# A Nanobody Against a YraN Family Protein

The target was a protein of the YraN family. The site lay along a helix and its neighboring strands and loops.

Target sequence: MHENIRSTLARRVIGDRYEDAARLYLEDHGLRFVRANFLCRFGEVDLVMLEREVLVFIEVRYRRSGSYGGALASVTKAKQQRLISTAHVWFAAHPWDAGRPCRFDVMAFEGDTVEWVRGAFDA

Starting nanobody: QVQLQESGGGLVQAGGSLRLSCAASGSISSDNSMTWYRQAPGKQREWVATMFEFGLTLYASSVEGRFTLSRDNAKNTVYLQMNSLKPEDTAVYYCNLKQDGDGYWGQGTQVTVSS

Modelled complex:
Amino acid sequence: MHENIRSTLARRVIGDRYEDAARLYLEDHGLRFVRANFLCRFGEVDLVMLEREVLVFIEVRYRRSGSYGGALASVTKAKQQRLISTAHVWFAAHPWDAGRPCRFDVMAFEGDTVEWVRGAFDA
Amino acid sequence: QVQLQESGGGLVQAGGSLRLSCAASGSISSDNSMTWYRQAPGKQREWVATMFEFGLTLYASSVEGRFTLSRDNAKNTVYLQMNSLKPEDTAVYYCNLKQDGDGYWGQGTQVTVSS
């Protein structure tokens, strides 16, 4: 019980750090920060950002070197569906964004390398 | 309380190298991140590079391949090795430490790259 609580907290702290890293990287590439950790009953989006008029929903992943294929392969179909559902909740909660185009990106950190897949999957 | 001291700045010719140091003292958590920023006159402060406690390092695209972070944990010091310096790298370089939700800043060190 105590080990589960500590382990869950440690994973959340590590995840927040990779979200910070992703935000720094994406801001350096011209995206503007909107929201971190948008949570609803269907799932969570790690980062919501703007690239010009495009609302970008970003999944942030960390992997050990050589553990998996590319960044997109590390996001299962089930996870993709939860992200799409969460994005729908975003638009319902933020009607002023309803006319914006959107896309889903994946950022994967592997060792010291970063892989950024723009438009990794379609709704 | 945390105190940061930058050092290693100076005047260097384009193509040259410098190594900046950021020494941290006080109550340093093992779960910290150390970031370098720089600010040129009349410009906004810009991110240069970050080292996370778990080993991930990130660099701004303007410095990637030329700048390298390293850390000496025994001295609580982070180093920024700056190679192939350009006049555009001229700025005051600041280190920032984040731990436990708090951020601490050094006073900065001037780097001037002459053409």

Residues are numbered sequentially along each chain, without an antibody numbering scheme. All structures and binding outcomes here were computed, not measured.

In the starting model, the nanobody's second complementarity-determining loop (CDR2) met the target helix at R17, Y18, A21 and L24 and reached across to target F109 and D112. Binder framework residues W47 and S61 lay farther along the helix, near target D28. Each round mutated the working design, meaning the best sequence so far, and was compared with it.

## Round 1: L58F

Binder L58, in CDR2, rested against target A21. The L58F mutant was expected to bind less avidly than the working design and was dropped. No reliable pose emerged, but a rigid ring may have fitted beside the helix less easily than leucine.

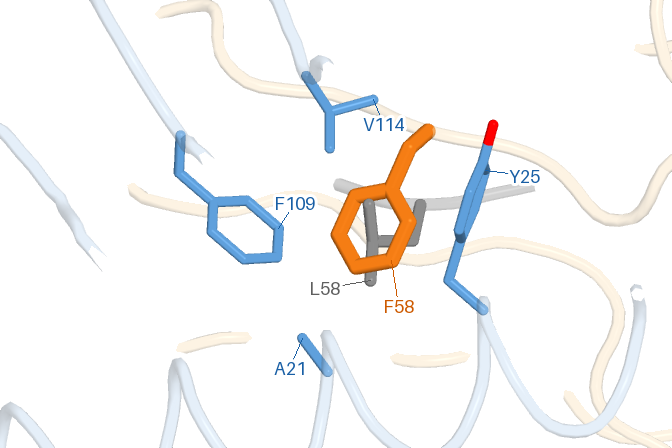
L58F near target A21, Y25, F109 and V114, with the old side chain in gray, the new one in orange and target residues in blue. Dashes in these pictures mark polar contacts in a single prediction; the discussion ignores those that don't recur across predictions.

## Round 2: F52W+L56Y

Within CDR2, F52 touched target R17 and A21, and L56 touched target Y18, F109 and D112. Compared with the working design, the binder carrying F52W+L56Y showed a large loss of predicted affinity and was discarded. Its placement was uncertain. Enlarging both side chains may have crowded the interface, though neither mutation was tested alone.

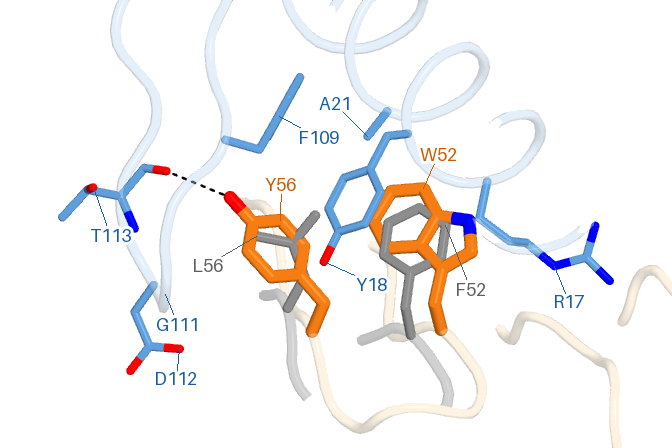
F52W+L56Y with target R17, Y18, A21, F109 and D112.

## Round 3: G55Y

Binder G55, also in CDR2, only grazed target D112. Following G55Y, predicted binding was sharply reduced, and glycine stayed. The mutant could not be placed with confidence. Glycine permits backbone turns that strain other residues, so the loop may have needed that freedom or lacked room for a ring.

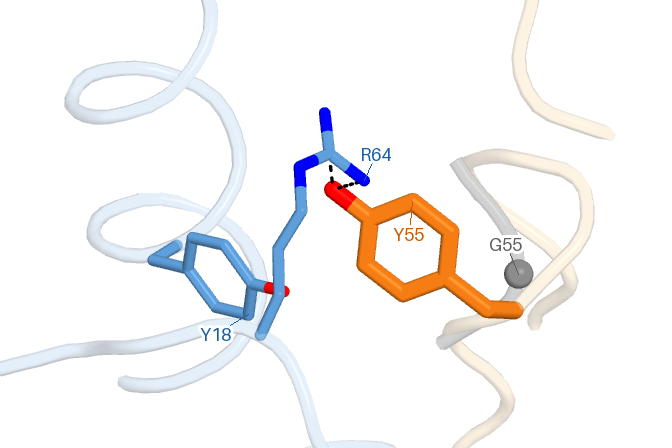
G55Y beside target Y18 and R64.

## Round 4: L56R+L58F

Binder L56 lay against target Y18, F109 and D112, and binder L58 against target A21. According to the prediction, L56R+L58F made the binder much worse at holding the target, so both leucines remained. There was no dependable pose to inspect. The loss exceeded that of L58F alone, suggesting an added cost from arginine.

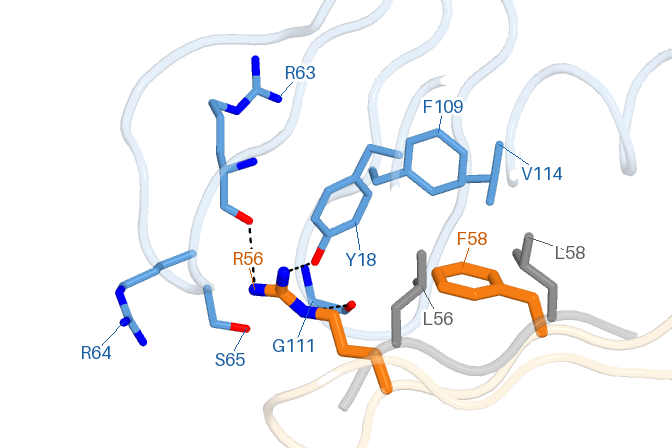
L56R+L58F with target Y18, R63, R64, F109 and V114.

## Round 5: N32T+L58F

N32, in CDR1, brushed target R17, while binder L58 met target A21. Modeling suggested that N32T+L58F loosened binding relative to the working design, and the pair was set aside. The new contacts were uncertain. The result resembled that of L58F alone, with no sign that threonine compensated.

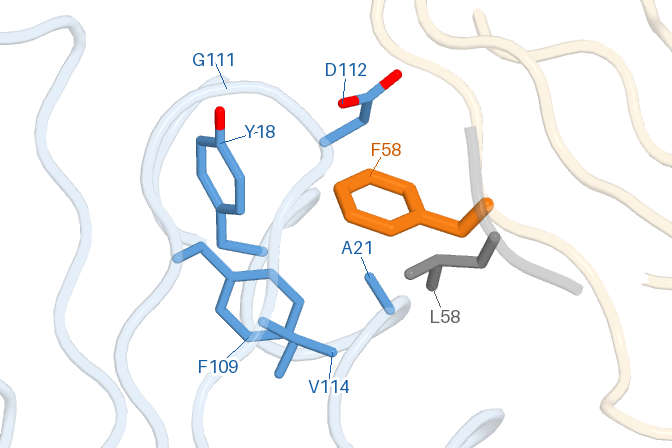
The L58F mutation of this pair, near target Y18, A21, F109 and V114.

## Round 6: F54Y

The ring of F54, in CDR2, leaned on target R17 and Y18. F54Y, which added only a hydroxyl, was predicted to be unfavorable for binding and was not kept. Burying a hydroxyl without a hydrogen-bond partner is costly, but without a trustworthy pose that explanation remained conjecture.

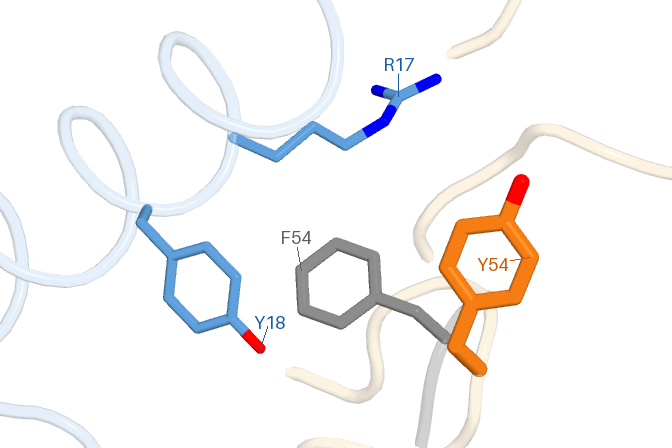
F54Y laid onto the working design's pose, beside target R17 and Y18.

## Round 7: L58K

Lysine replaced the binder leucine that touched target A21. The L58K mutant was expected to bind far less avidly than the working design and was rejected. Its contacts could not be established. Together with L58F, the result suggested that this position needed both leucine's nonpolar character and its shape.

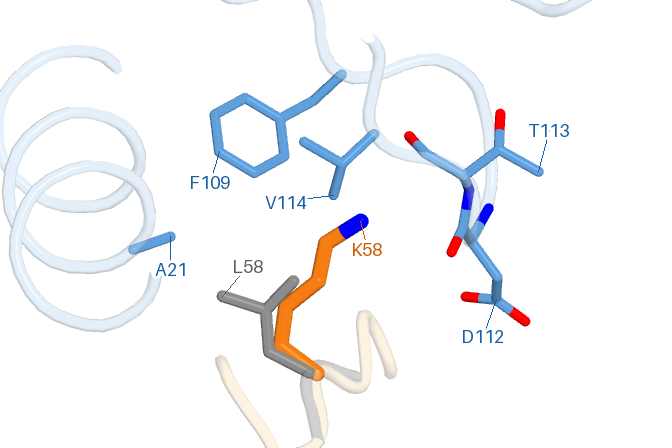
L58K laid onto the working design's pose, near target A21, F109, D112 and V114.

## Round 8: L56T+L58F

Binder L56, against target Y18, F109 and D112, became a smaller, polar threonine, while binder L58, against target A21, became phenylalanine. The binder carrying L56T+L58F showed lower predicted affinity than the working design and was dropped. No convincing pose resulted, and shrinking the neighboring side chain apparently failed to offset L58F.

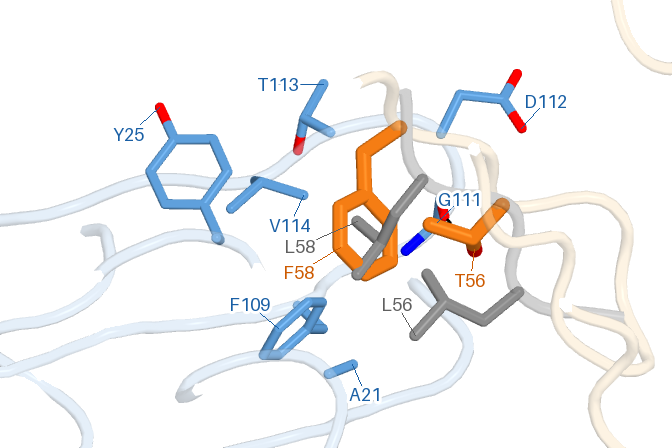
L56T+L58F with target A21, Y25, F109, D112 and V114.

## Round 9: F54D+D100G

Binder F54 contacted target R17 and Y18, whereas D100, in CDR3, had no consistent target partner. Following F54D+D100G, computed binding fell steeply, and neither mutation was retained. The pose was unresolved. A short, acidic side chain may have suited position 54 poorly, but glycine could also have loosened CDR3.

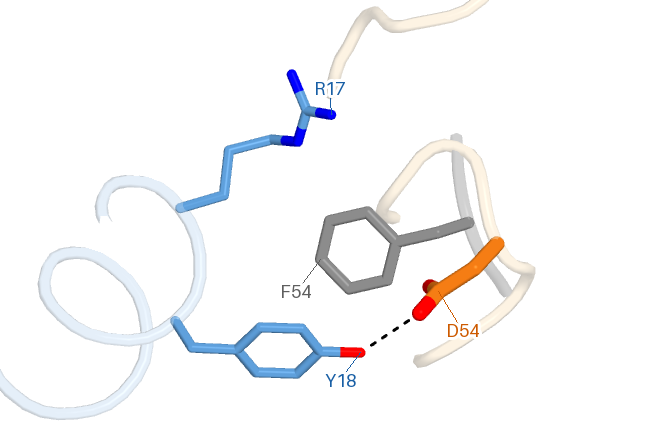
The F54D mutation of this pair, beside target R17 and Y18.

## Round 10: L56R

This round changed only binder L56, which touched target Y18, F109 and D112. By prediction, L56R left the binder much less able to hold the target, and it was discarded. Although no pose was reliable, a long, charged side chain probably suited these aromatic surroundings poorly, despite the nearby aspartate.

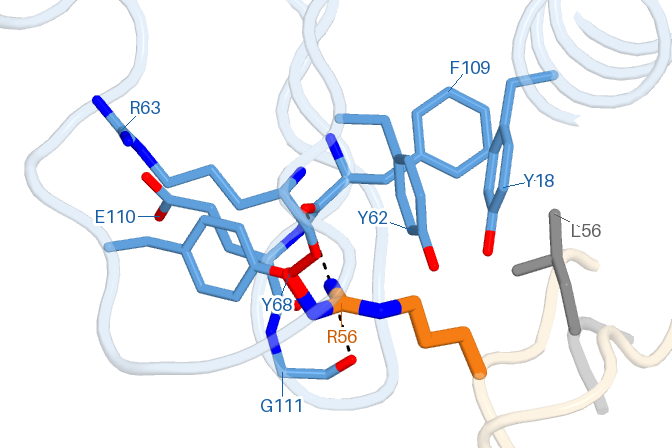
L56R with target Y18, Y62, R63, Y68 and F109.

## Round 11: F54R

Arginine replaced binder F54, whose ring lay on target R17 and Y18. The modeled complex suggested that F54R left binding about unchanged, so phenylalanine stayed.

The pose shifted, placing R54 near the like charge of target R64. Binder Y37, W47 and F52 gained contacts with target L24, Y25 and Y18, respectively, while binder E53, L56 and L58 lost their packing against target R17, Y18 and A21. Gains and losses may have canceled.

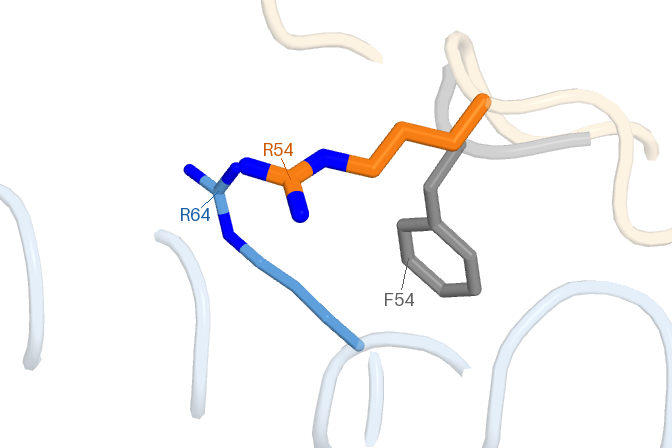
F54R near target R64, with the earlier binder laid onto the new pose.

## Round 12: E53S+L58F

E53, in CDR2, lay against target R17 and formed a salt bridge with it, and binder L58 touched target A21. E53S+L58F was computed to be strongly unfavorable, leaving the starting sequence as the working design. The mutant's position was uncertain, but serine cannot form a salt bridge, which plausibly explained a loss greater than that of L58F alone.

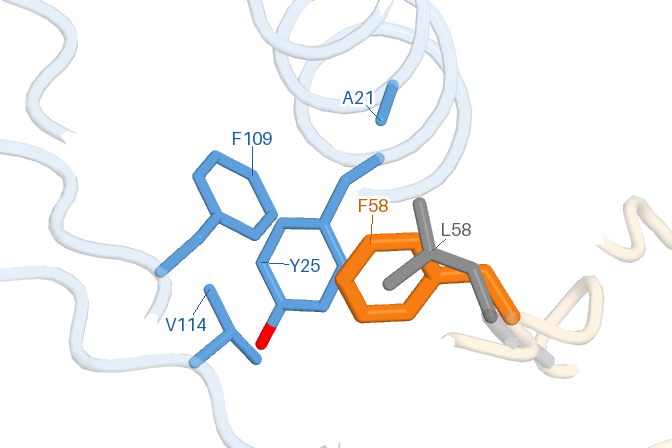
The L58F mutation of this pair, near target A21, Y25, F109 and V114.

## Round 13: F52L

Binder F52 sat against R17 and A21 on the target helix. The F52L mutant was expected to bind far more avidly, and it became the working design.

Leucine kept those contacts and added target Y18 and F109 as the pose shifted. Binder S33 gained target R17, and binder W47 gained target Y25. The packing of binder E53 moved from target R17 to Y18, while binder F54 left both. A smaller, branched side chain probably let CDR2 settle between helix and strand in a way the ring had hindered.

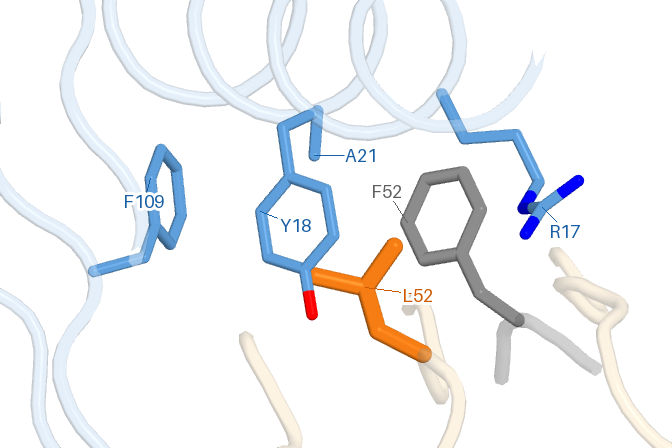
F52L with target R17, Y18, A21 and F109.

## Round 14: L52M+L56Y

Binder L52 now touched target R17, Y18, A21 and F109, and binder L56 touched target F109 and D112. Compared with the working design, the binder carrying L52M+L56Y showed a gain in predicted affinity, and both mutations were carried forward.

Methionine retained the helix contacts but lost F109. Y56 spread across target Y18 and the stretch from F109 to V114, hydrogen-bonding to the backbone of F109 and G111. Binder L58 gained target Y25, while binder S33 lost target R17. The same tyrosine had fared badly alongside W52, suggesting that a slimmer residue at 52 mattered, although neither mutation could be credited alone here.

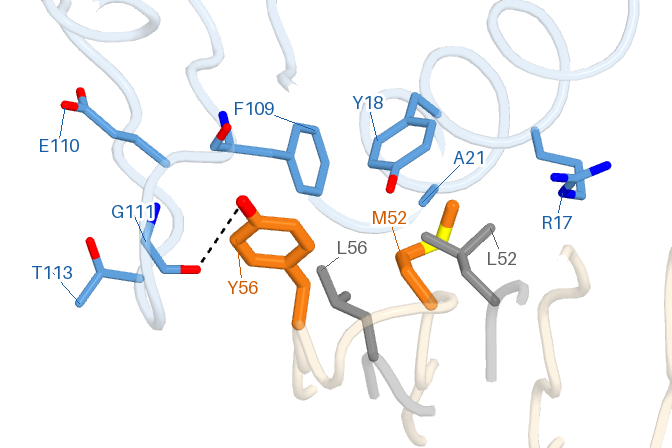
L52M+L56Y with target R17, Y18, A21, F109 and G111.

## Round 15: Y56A

Binder Y56 covered target Y18 and F109 through V114, with hydrogen bonds to the target backbone. Following Y56A, modeled binding was enhanced, and alanine entered the working design.

A56 touched only target D112, but binder M52 now reached target F109 and binder F54 reached target G111. Removing the ring may have let these neighbors seat more comfortably. Tyrosine's extensive contacts had apparently overstated its worth.

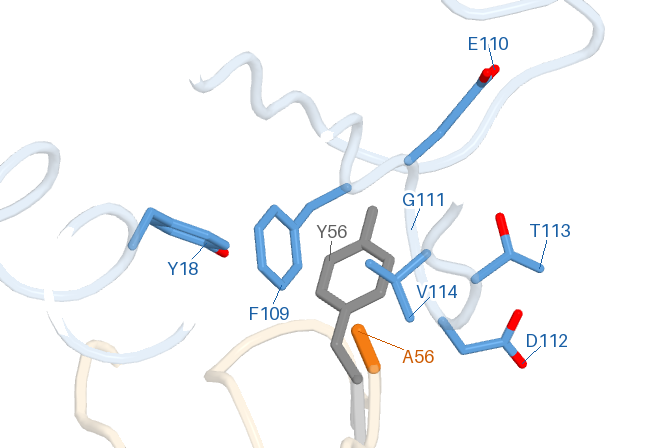
Y56A with target Y18 and F109 through V114.

## Round 16: T50I

T50, in CDR2, by now made only glancing contact with target A21 and L24. According to the prediction, T50I made the binder scarcely better or worse at holding the target, so threonine was retained.

Isoleucine rested on A21. Binder D31 exchanged its backbone hydrogen bond to target R17 for contact with target I14 and a salt bridge to target R64. Binder E53 regained packing against target R17, but binder F54 left target G111, and binder K98 lost its salt bridge to target D20. These exchanges seemingly balanced.

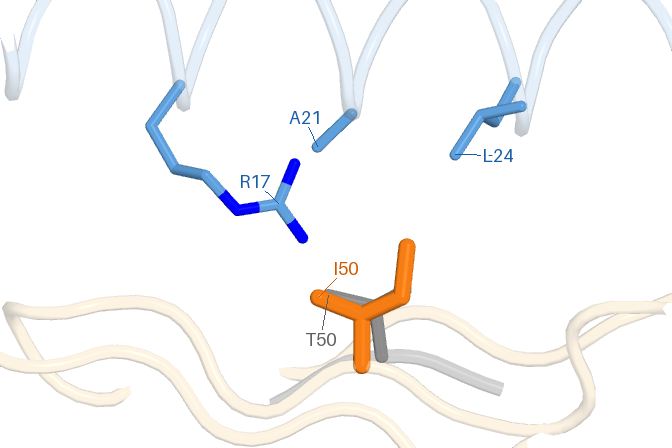
T50I beside target R17, A21 and L24.

## Round 17: Y59F

Y59, in CDR2, skimmed target Y25 and H29. The modeled complex suggested that Y59F made little difference to binding, and it was not adopted. Phenylalanine skimmed the same residues, implying that the hydroxyl contributed little.

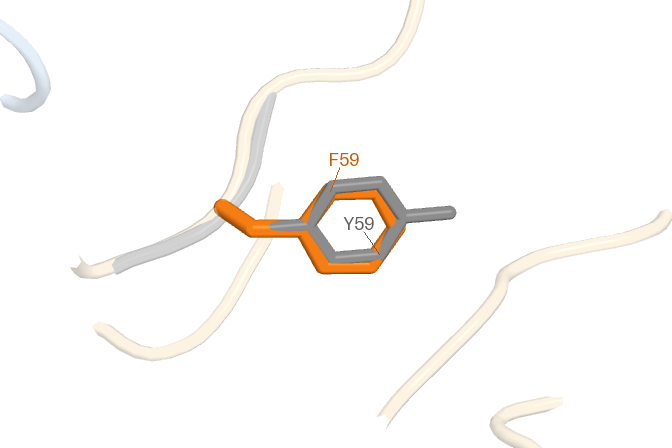
Y59F, with no target residue close enough to be drawn.

## The resulting design

The best design came from round 15 and carried F52M+L56A relative to the start. It was predicted to bind far better than the starting nanobody, with a confidently modeled interface.

Final sequence: QVQLQESGGGLVQAGGSLRLSCAASGSISSDNSMTWYRQAPGKQREWVATMMEFGATLYASSVEGRFTLSRDNAKNTVYLQMNSLKPEDTAVYYCNLKQDGDGYWGQGTQVTVSS

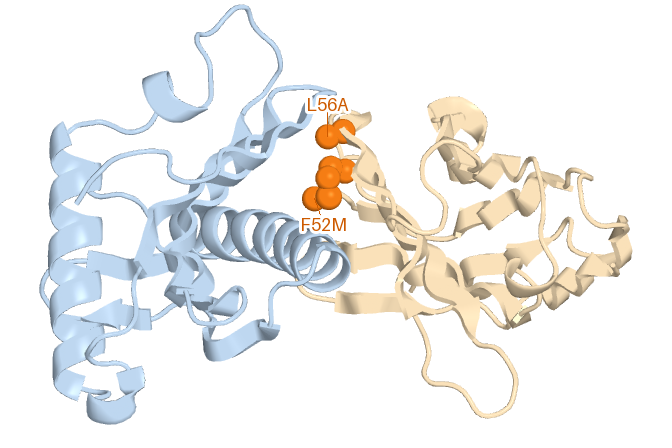
The whole final complex, with the target in pale blue, the binder in pale orange and the side chains of F52M+L56A as orange spheres.

## What the target wants from a binder

The predictions favored moderately sized, nonaromatic hydrophobic side chains at the center of the interface. Leucine or methionine at binder position 52 fitted against target R17, Y18, A21 and F109, and leucine at binder 58 met target A21, Y25, F109 and V114. Beside M52, tyrosine was accommodated at binder 56 but alanine was preferred. Glycine at binder 55 was best left in place.

Around this center, binder F54 lay on target R63, R64 and G111, and binder W47 on target L24, Y25 and D28. Salt bridges joined binder E53 to target R17 and binder K98 to target D20, while binder D31 and S61 hydrogen-bonded to target R17 and D28. The results supported keeping an acid at 53, whereas the roles of D31, W47, S61 and K98 rested on modeled contacts alone.

In the starting background, the predictions disfavored phenylalanine or lysine at binder 58, arginine at 56, and tyrosine at 54 or 55, as well as the pairs containing F52W, E53S or F54D. Overall, they favored a compact, nonpolar CDR2 face, with charge kept to its rim.